# Variants of a nanobody against a DUF59 domain-containing protein

The target was a DUF59 domain-containing protein from the Bacteroidota/Chlorobiota group.

Target sequence: MITKEAALEAIKDVMHPAINFSLLDLGIVKHVSTDEDIVYVTFAFPFPNIPIADTLIKSISEPLEKMGAEVRADMVLMTEAEKQRFLEMEHQAWKGLEEE

Starting nanobody, numbered sequentially along the chain: QLQLVESGGGLVQPGGSLRLSCEASGFSVRGSNMGWYRQAPGKQRELVAFIYLLGTTDYADSVKGRFTISRDNAKNTVYLQMNSLRPEDTAIYYCAKAKSAMAPPGSEEVLYWGKGTPVTVSS

Predicted starting complex, target first:
């Protein structure tokens, strides 16, 4: 039996490969719920047809699977507000790298 | 500010080769989706080659097997190796940075264009 709290703890520090924020902070992991050993994850993406979608999903599913979860993923597009927040966060990461 | 500077274009005979370079400043190519596009006179700008954040590449069907996009993160530079050039490859070639590390290819998803480097393949 996997609790929501244990699932979130397993994935809270999973980072985007190019943006210096976690997938949870970016809103890419939008919702997590659990039922016994099943973990449901809703992914939200800022664009359709994300080229690295499978890589992002795997970075979340692997730690969950290591704790014994059966992962079931669903994918939606971010709302316009969520997308703008995501792009602002990504731009913030650019400015940090730019100053080096 | 973001800047892309292309070089390596020129006049070449059919069957020849050229290597285009695109030096980036103001951002890291390592963390970006980058592409080469081209525009021939009287035609719309079209995707030629695209390199994704994690190194996977995509090519227009017309250049598959002849062109190779690559990236040197230490030099902050993207390359297009063009082999077996044909007259129909004649165009101005543009380096481009995508709007986001998650953006797909397409001119509508480009944040910043380079100035372009002309390539002429003359028989």
């Amino acid at each position: 039996m996997i609790t929501k709290e244990a699932a979130l703890e397993a994935i809270k520090d999973v980072m985007h490969p190019a943006i210096n924020f976690s997938l949870l902070d970016l809103g890419i992991v939008k919702h997590v719920s659990t039922d016994e050993d099943i973990v449901y994850v809703t992914f939200a993406f800022p664009f359709p047809n994300i080229p690295i979608a499978d890589t992002l999903i795997k970075s979340i599913s692997e730690p969950l699977e290591k704790m014994g979860a059966e992962v079931r993923a669903d994918m939606v597009l971010m709302t316009e507000a969520e997308k703008q927040r995501f792009l602002e966060m990504e731009h913030q990461a650019w400015k940090g790298l730019e100053e080096e | 500010q973001l800047q892309l500077v292309e070089s390596g274009g020129g006049l070449v005979q059919p069957g020849g080769s050229l290597r285009l370079s695109c030096e980036a400043s103001g951002f890291s190519v390592r963390g970006s989706n980058m592409g080469w596009y081209r525009q021939a006179p009287g035609k719309q700008r079209e995707l030629v080659a695209f390199i994704y954040l994690l190194g996977t590449t995509d090519y227009a069907d017309s250049v598959k097997g002849r062109f190779t996009i690559s990236r040197d993160n230490a030099k902050n530079t993207v390359y297009l190796q063009m082999n077996s050039l044909r007259p129909e490859d004649t165009a101005i070639y543009y380096c481009a940075k995508a709007k986001s590390a998650m953006a797909p290819p397409g001119s509508e998803e480009v944040l910043y264009w380079g100035k372009g480097t002309p390539v002429t393949v003359s028989s």

All structures and changes in binding described here were computed, and none was measured in the lab.

1. The predicted effect of L53Y, S100T and L111A on binding, judged against the starting baseline, was a reduction. These mutations placed an aromatic ring in CDR2 and altered two CDR3 side chains. Neither design could be placed reliably on the target, so no contacts explained the result, and the variant was dropped.

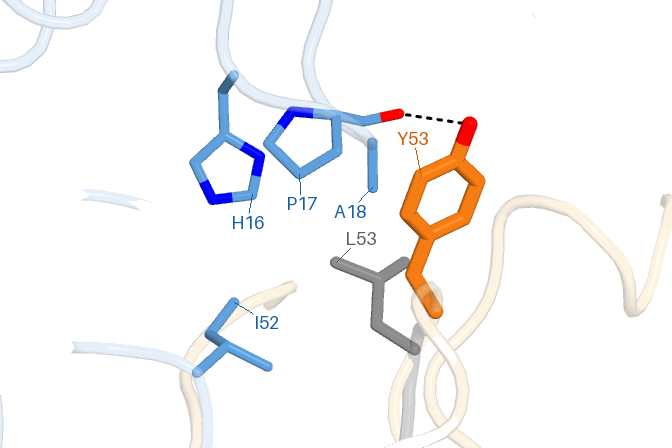
L53Y near target H16, P17, A18 and I52, with the old side chain in gray, the new one in orange and target residues in blue. Here and below, any dashes link polar atoms that lie close in one sampled model; the text counts only contacts that most of the models share.

2. With A101Q, the binder's predicted affinity for the target fell. A small CDR3 side chain became longer and polar, but the binding geometry was uncertain before and after, leaving the cause open. A101 stayed.

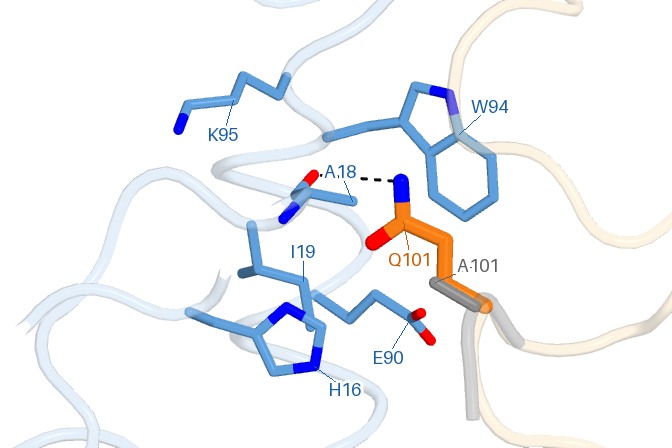
A101Q with target H16, A18, E90 and W94.

3. P104F lowered the predicted affinity. It exchanged a proline, which restricts the backbone, for a large aromatic residue in CDR3. Again there was no dependable interface to interpret, and the baseline stood.

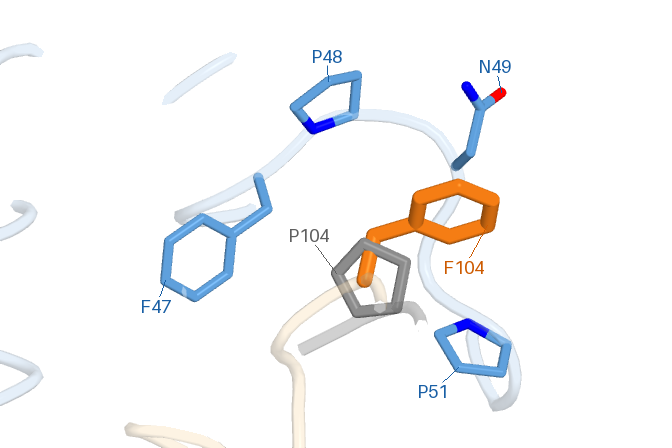
P104F with target F47, P48, N49 and P51.

4. The computed effect of M102V was a reduction in binding. Valine is shorter and less flexible than the CDR3 methionine it replaced, but with neither complex well defined, the loss could not be traced to a contact. M102 was retained.

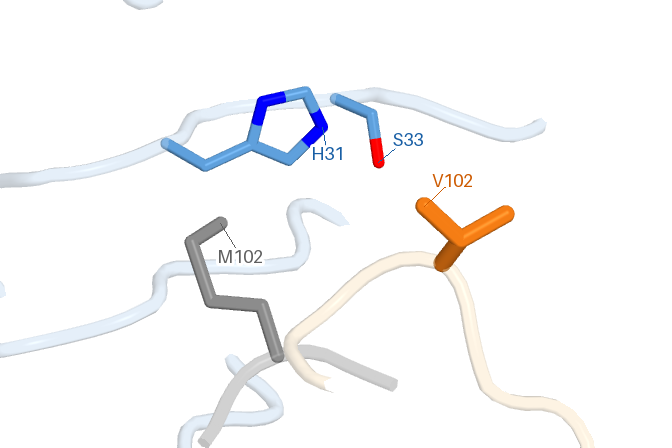
M102V with target H31 and S33, the old binder overlaid on the new pose.

5. With L53F, predicted affinity rose sharply. The leucine version had no convincing placement, whereas F53 in CDR2 packed against target P17, A18 and I52. The broad, nonpolar ring probably bridged these loop and helix residues better than leucine could, helping to anchor the binder. Because the mutation was made alone, the gain could be assigned to it, and this variant became the baseline.

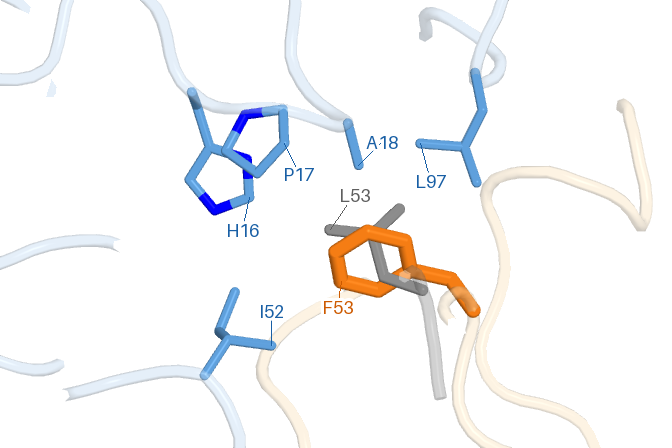
L53F with target H16, P17, A18, I52 and L97.

6. Together, L54D, K97W and P104V greatly lowered the predicted affinity. In the baseline, L54 in CDR2 lay against target I52, while K97 and P104 in CDR3 met target W94 and F47, respectively. The variant had no reliable binding mode and was discarded. A charge beside isoleucine, added bulk beside tryptophan or a loosened loop could each have been responsible.

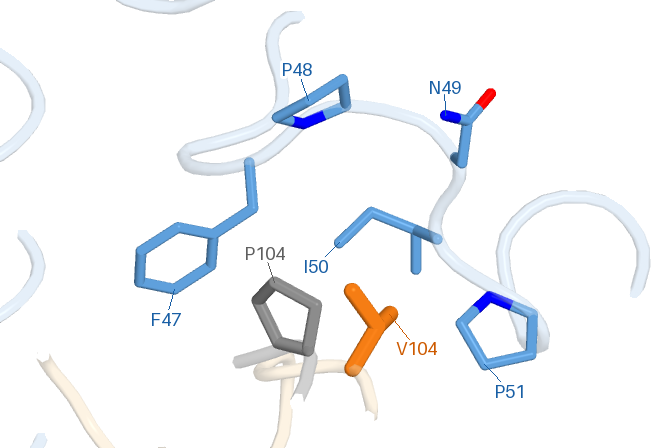
P104V with target F47, P48, N49, I50 and P51.

7. The modelled effect of A103T, judged against the baseline, was a large reduction in binding. A103 in CDR3 had rested on target F47, and with threonine the binder's placement became uncertain. Such a cost for adding only a methyl and a hydroxyl suggested a tight fit with little tolerance for branching or polarity. Alanine was kept.

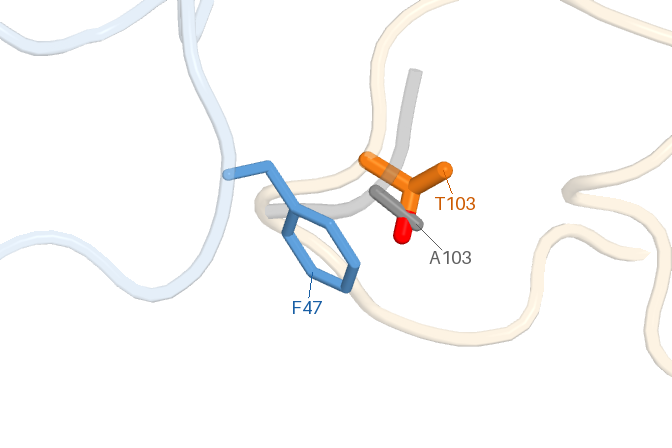
A103T with target F47.

8. With G31D, T56D and K99T, predicted affinity rose. In CDR1, G31 had only grazed target A18, whereas D31 packed against it. Position 56 in CDR2 made no consistent contact in either design. In CDR3, K99 had brushed target L87 and E90, and T99 added equally faint contacts with F47 and W94. Gaining a side chain at position 31 may have helped, though no mutation was tested separately. All three entered the baseline.

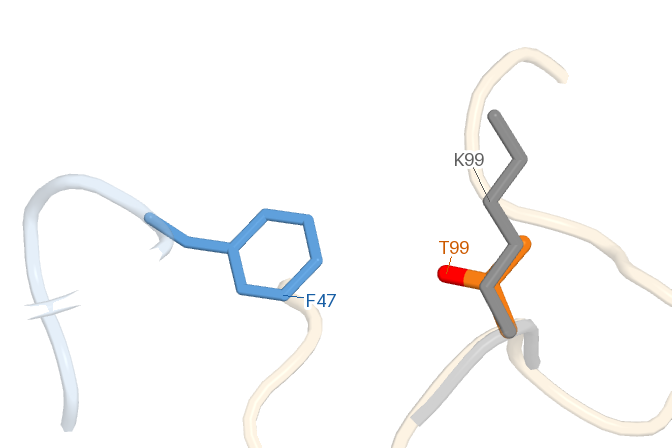
K99T with target F47.

9. The combination of D31V, L54W and E109L raised the predicted affinity. V31 kept the contact with target A18, and W54 reached target P51 as well as I52. In CDR3, L109 sat against target F47 as the glutamate had, and binder T99 now packed on that ring too. Replacing carboxylates with hydrocarbon beside nonpolar residues plausibly lowered the cost of shedding water. The whole set was carried forward, with the individual contributions unresolved.

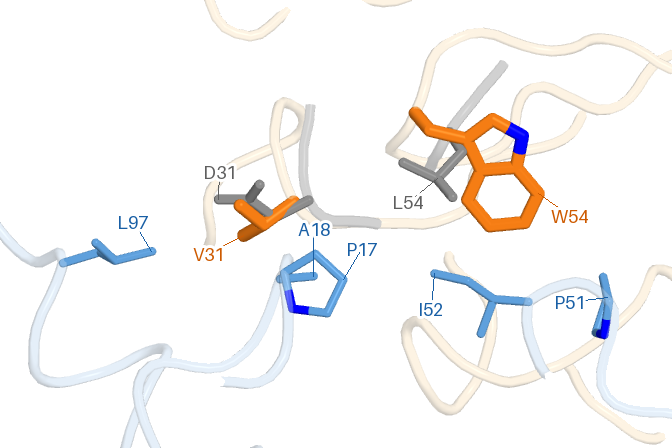
D31V and L54W with target P17, A18, P51, I52 and L97.

10. The predicted effect of W54L, which restored the earlier CDR2 leucine, was an improvement in binding. W54 had contacted target P51 and I52, while L54 lay against I52 and T55, and the binder shifted. In CDR1, F27 gained packing on target W94, and S28 met target G96 through packing and a backbone-to-backbone hydrogen bond. Binder T99 and L111 lost their packing on target F47 and W94, respectively. The smaller side chain seemingly allowed a better overall fit, suggesting that the previous gain had come despite the tryptophan. This became the baseline.

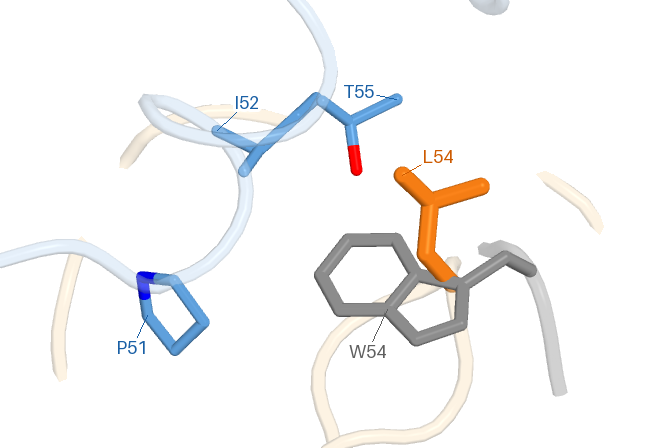
W54L with target P51, I52 and T55.

11. With S32A, T99I and S100R, predicted affinity fell steeply. Beforehand, S32 in CDR1 had only skimmed target W94 and binder T99 had no persistent partner, but S100 in CDR3 hydrogen-bonded to target E90. The variant could not be positioned with confidence and was set aside. Although arginine complements glutamate in charge, it may have been too long for a site that suited serine. The other mutations could also have contributed.

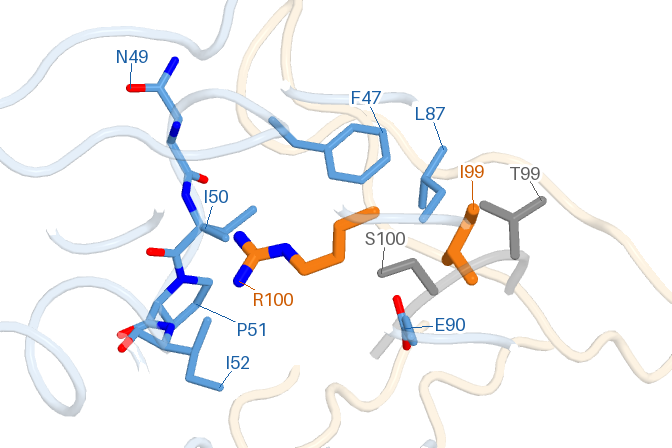
S100R and T99I with target F47, I50, L87 and E90, the variant overlaid on the earlier pose.

12. Combining V31D, F53L and M102V lowered the expected affinity severely. V31 had packed on target A18, W94 and K95, with a backbone hydrogen bond to W94, and F53 had covered target H16, P17, A18 and I52. M102 had nestled among target H16, I28, F45, P46, I50 and F86. No trustworthy interface remained, and the baseline was unchanged. Undoing L53F might alone have accounted for this, and valine probably lacked the reach to fill the methionine's largely nonpolar pocket.

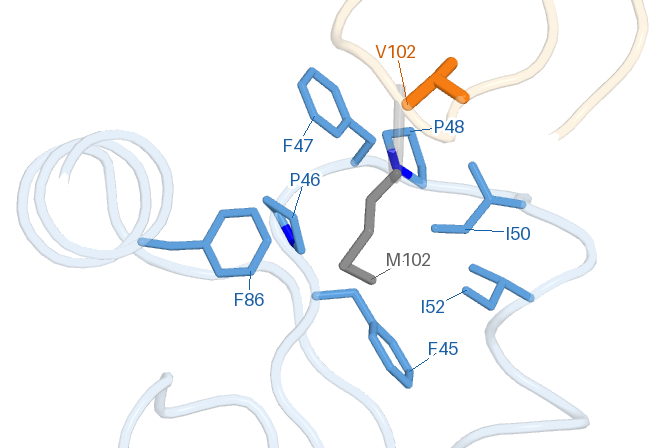
M102V with target F45, P46, I50 and F86, the variant overlaid on the earlier pose.

13. The computed effect of F27M, Y52V and F53W was a large reduction in binding. F27 had packed on target W94, but M27 made only glancing contact with target G96 and E99. In CDR2, V52 still met target P51 as the tyrosine had, and W53 kept target P17, A18 and I52 but lost H16. Elsewhere, binder M102 gained target F47, while V31 and D56 lost their packing on target A18 and P51, respectively. The loss may thus have reflected a poorer fit across both CDR1 and CDR2. None of these mutations was kept.

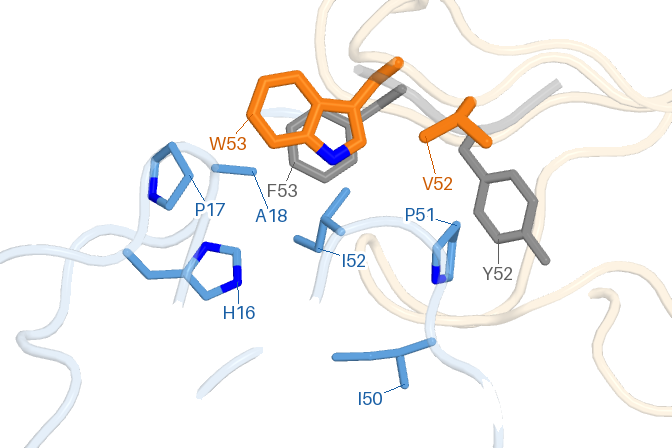
F53W and Y52V with target H16, P17, A18, P51 and I52.

14. With F53L, L54F and M102F, modelled affinity fell far below the baseline. F53 and L54 had both pressed on target I52, and M102 had occupied the pocket lined by target F45, I50 and F86. The variant had no well-defined placement and was dropped. Every replacement was still hydrophobic, which suggested that side-chain shape mattered at one or more of these positions.

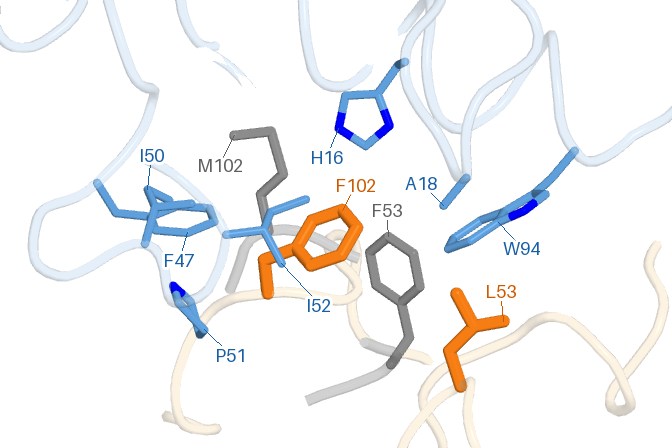
M102F and F53L with target H16, A18, F47, I50 and I52.

15. V31I, S100I and M102F together lowered the predicted affinity sharply. They enlarged the residue against target A18, W94 and K95, removed the hydroxyl that bonded to target E90, and replaced the pocket's flexible methionine with a rigid ring. Crowding and a lost hydrogen bond were both plausible, but the new complex was too uncertain to distinguish them. The baseline stood.

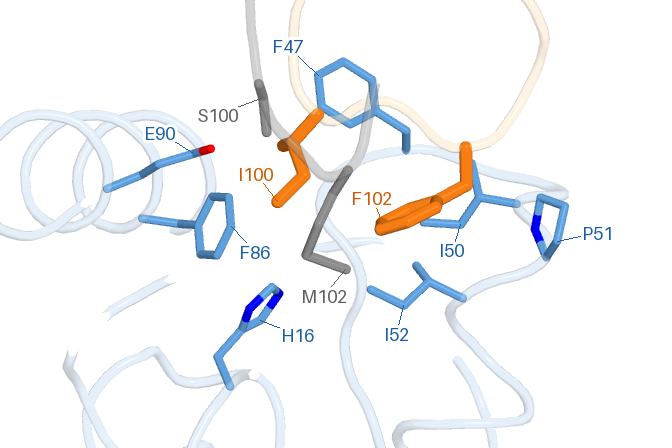
M102F and S100I with target H16, I50, F86 and E90, the variant overlaid on the earlier pose.

16. The predicted effect of S28I, Y52H and S100T was a large reduction in binding. In the baseline, S28 lay against target G96, Y52 against target P51, and S100 bonded to target E90. The variant lacked a credible binding geometry and was not kept. Isoleucine can still form backbone hydrogen bonds and threonine retains a hydroxyl, so their branching may have been the difficulty, as may histidine's smaller, more polar ring.

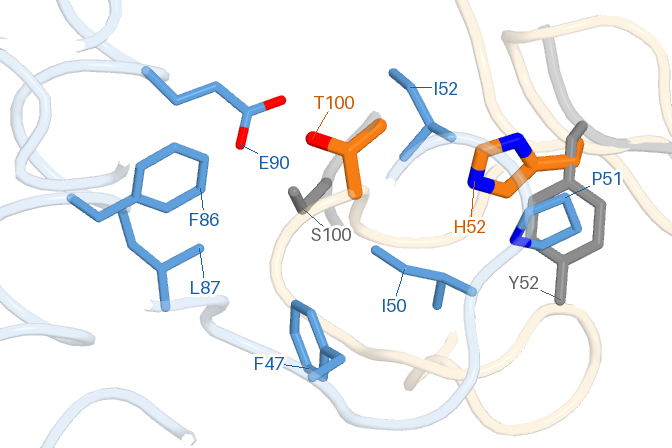
S100T and Y52H with target F47, P51, L87 and E90, the variant overlaid on the earlier pose.

The best design was variant 10, which differed from the start by G31V, L53F, T56D, K99T and E109L. It was predicted to bind far better than the starting nanobody, with a confidently modelled interface.

Final sequence: QLQLVESGGGLVQPGGSLRLSCEASGFSVRVSNMGWYRQAPGKQRELVAFIYFLGDTDYADSVKGRFTISRDNAKNTVYLQMNSLRPEDTAIYYCAKATSAMAPPGSELVLYWGKGTPVTVSS

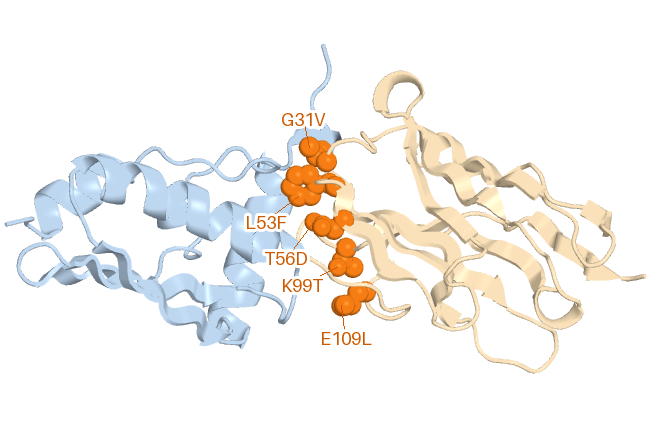
The final complex, with the target in pale blue, the binder in pale orange and side chains that differ from the start as orange spheres.

Against this target, the predictions favored a mostly nonpolar interface with closely matched side-chain sizes. Single mutations gave the clearest evidence: phenylalanine at binder position 53 for target H16, P17, A18 and I52, leucine over tryptophan at 54 for target I52 and T55, and a small alanine at 103 for target F47. Flexible M102 reached into the pocket around target F45, I50 and F86, and every variant replacing it fared worse. Binder P104 and L109 added nonpolar cover for target F47.

Around that core, with support mainly from combined mutations, the predictions favored small residues at binder positions 100 and 101, where serine's side chain and alanine's backbone hydrogen-bonded to target E90. Aromatic F27, compact V31 and the long side chain of K97 packed on target W94, S28 paired with the backbone of target G96, and Y52 and D56 lay against target P51.

The predictions argued against leucine at 53, tryptophan at 54 and threonine at 103, and less securely against enlarging 100 or 101, placing a charge at 54, or giving up M102 or P104.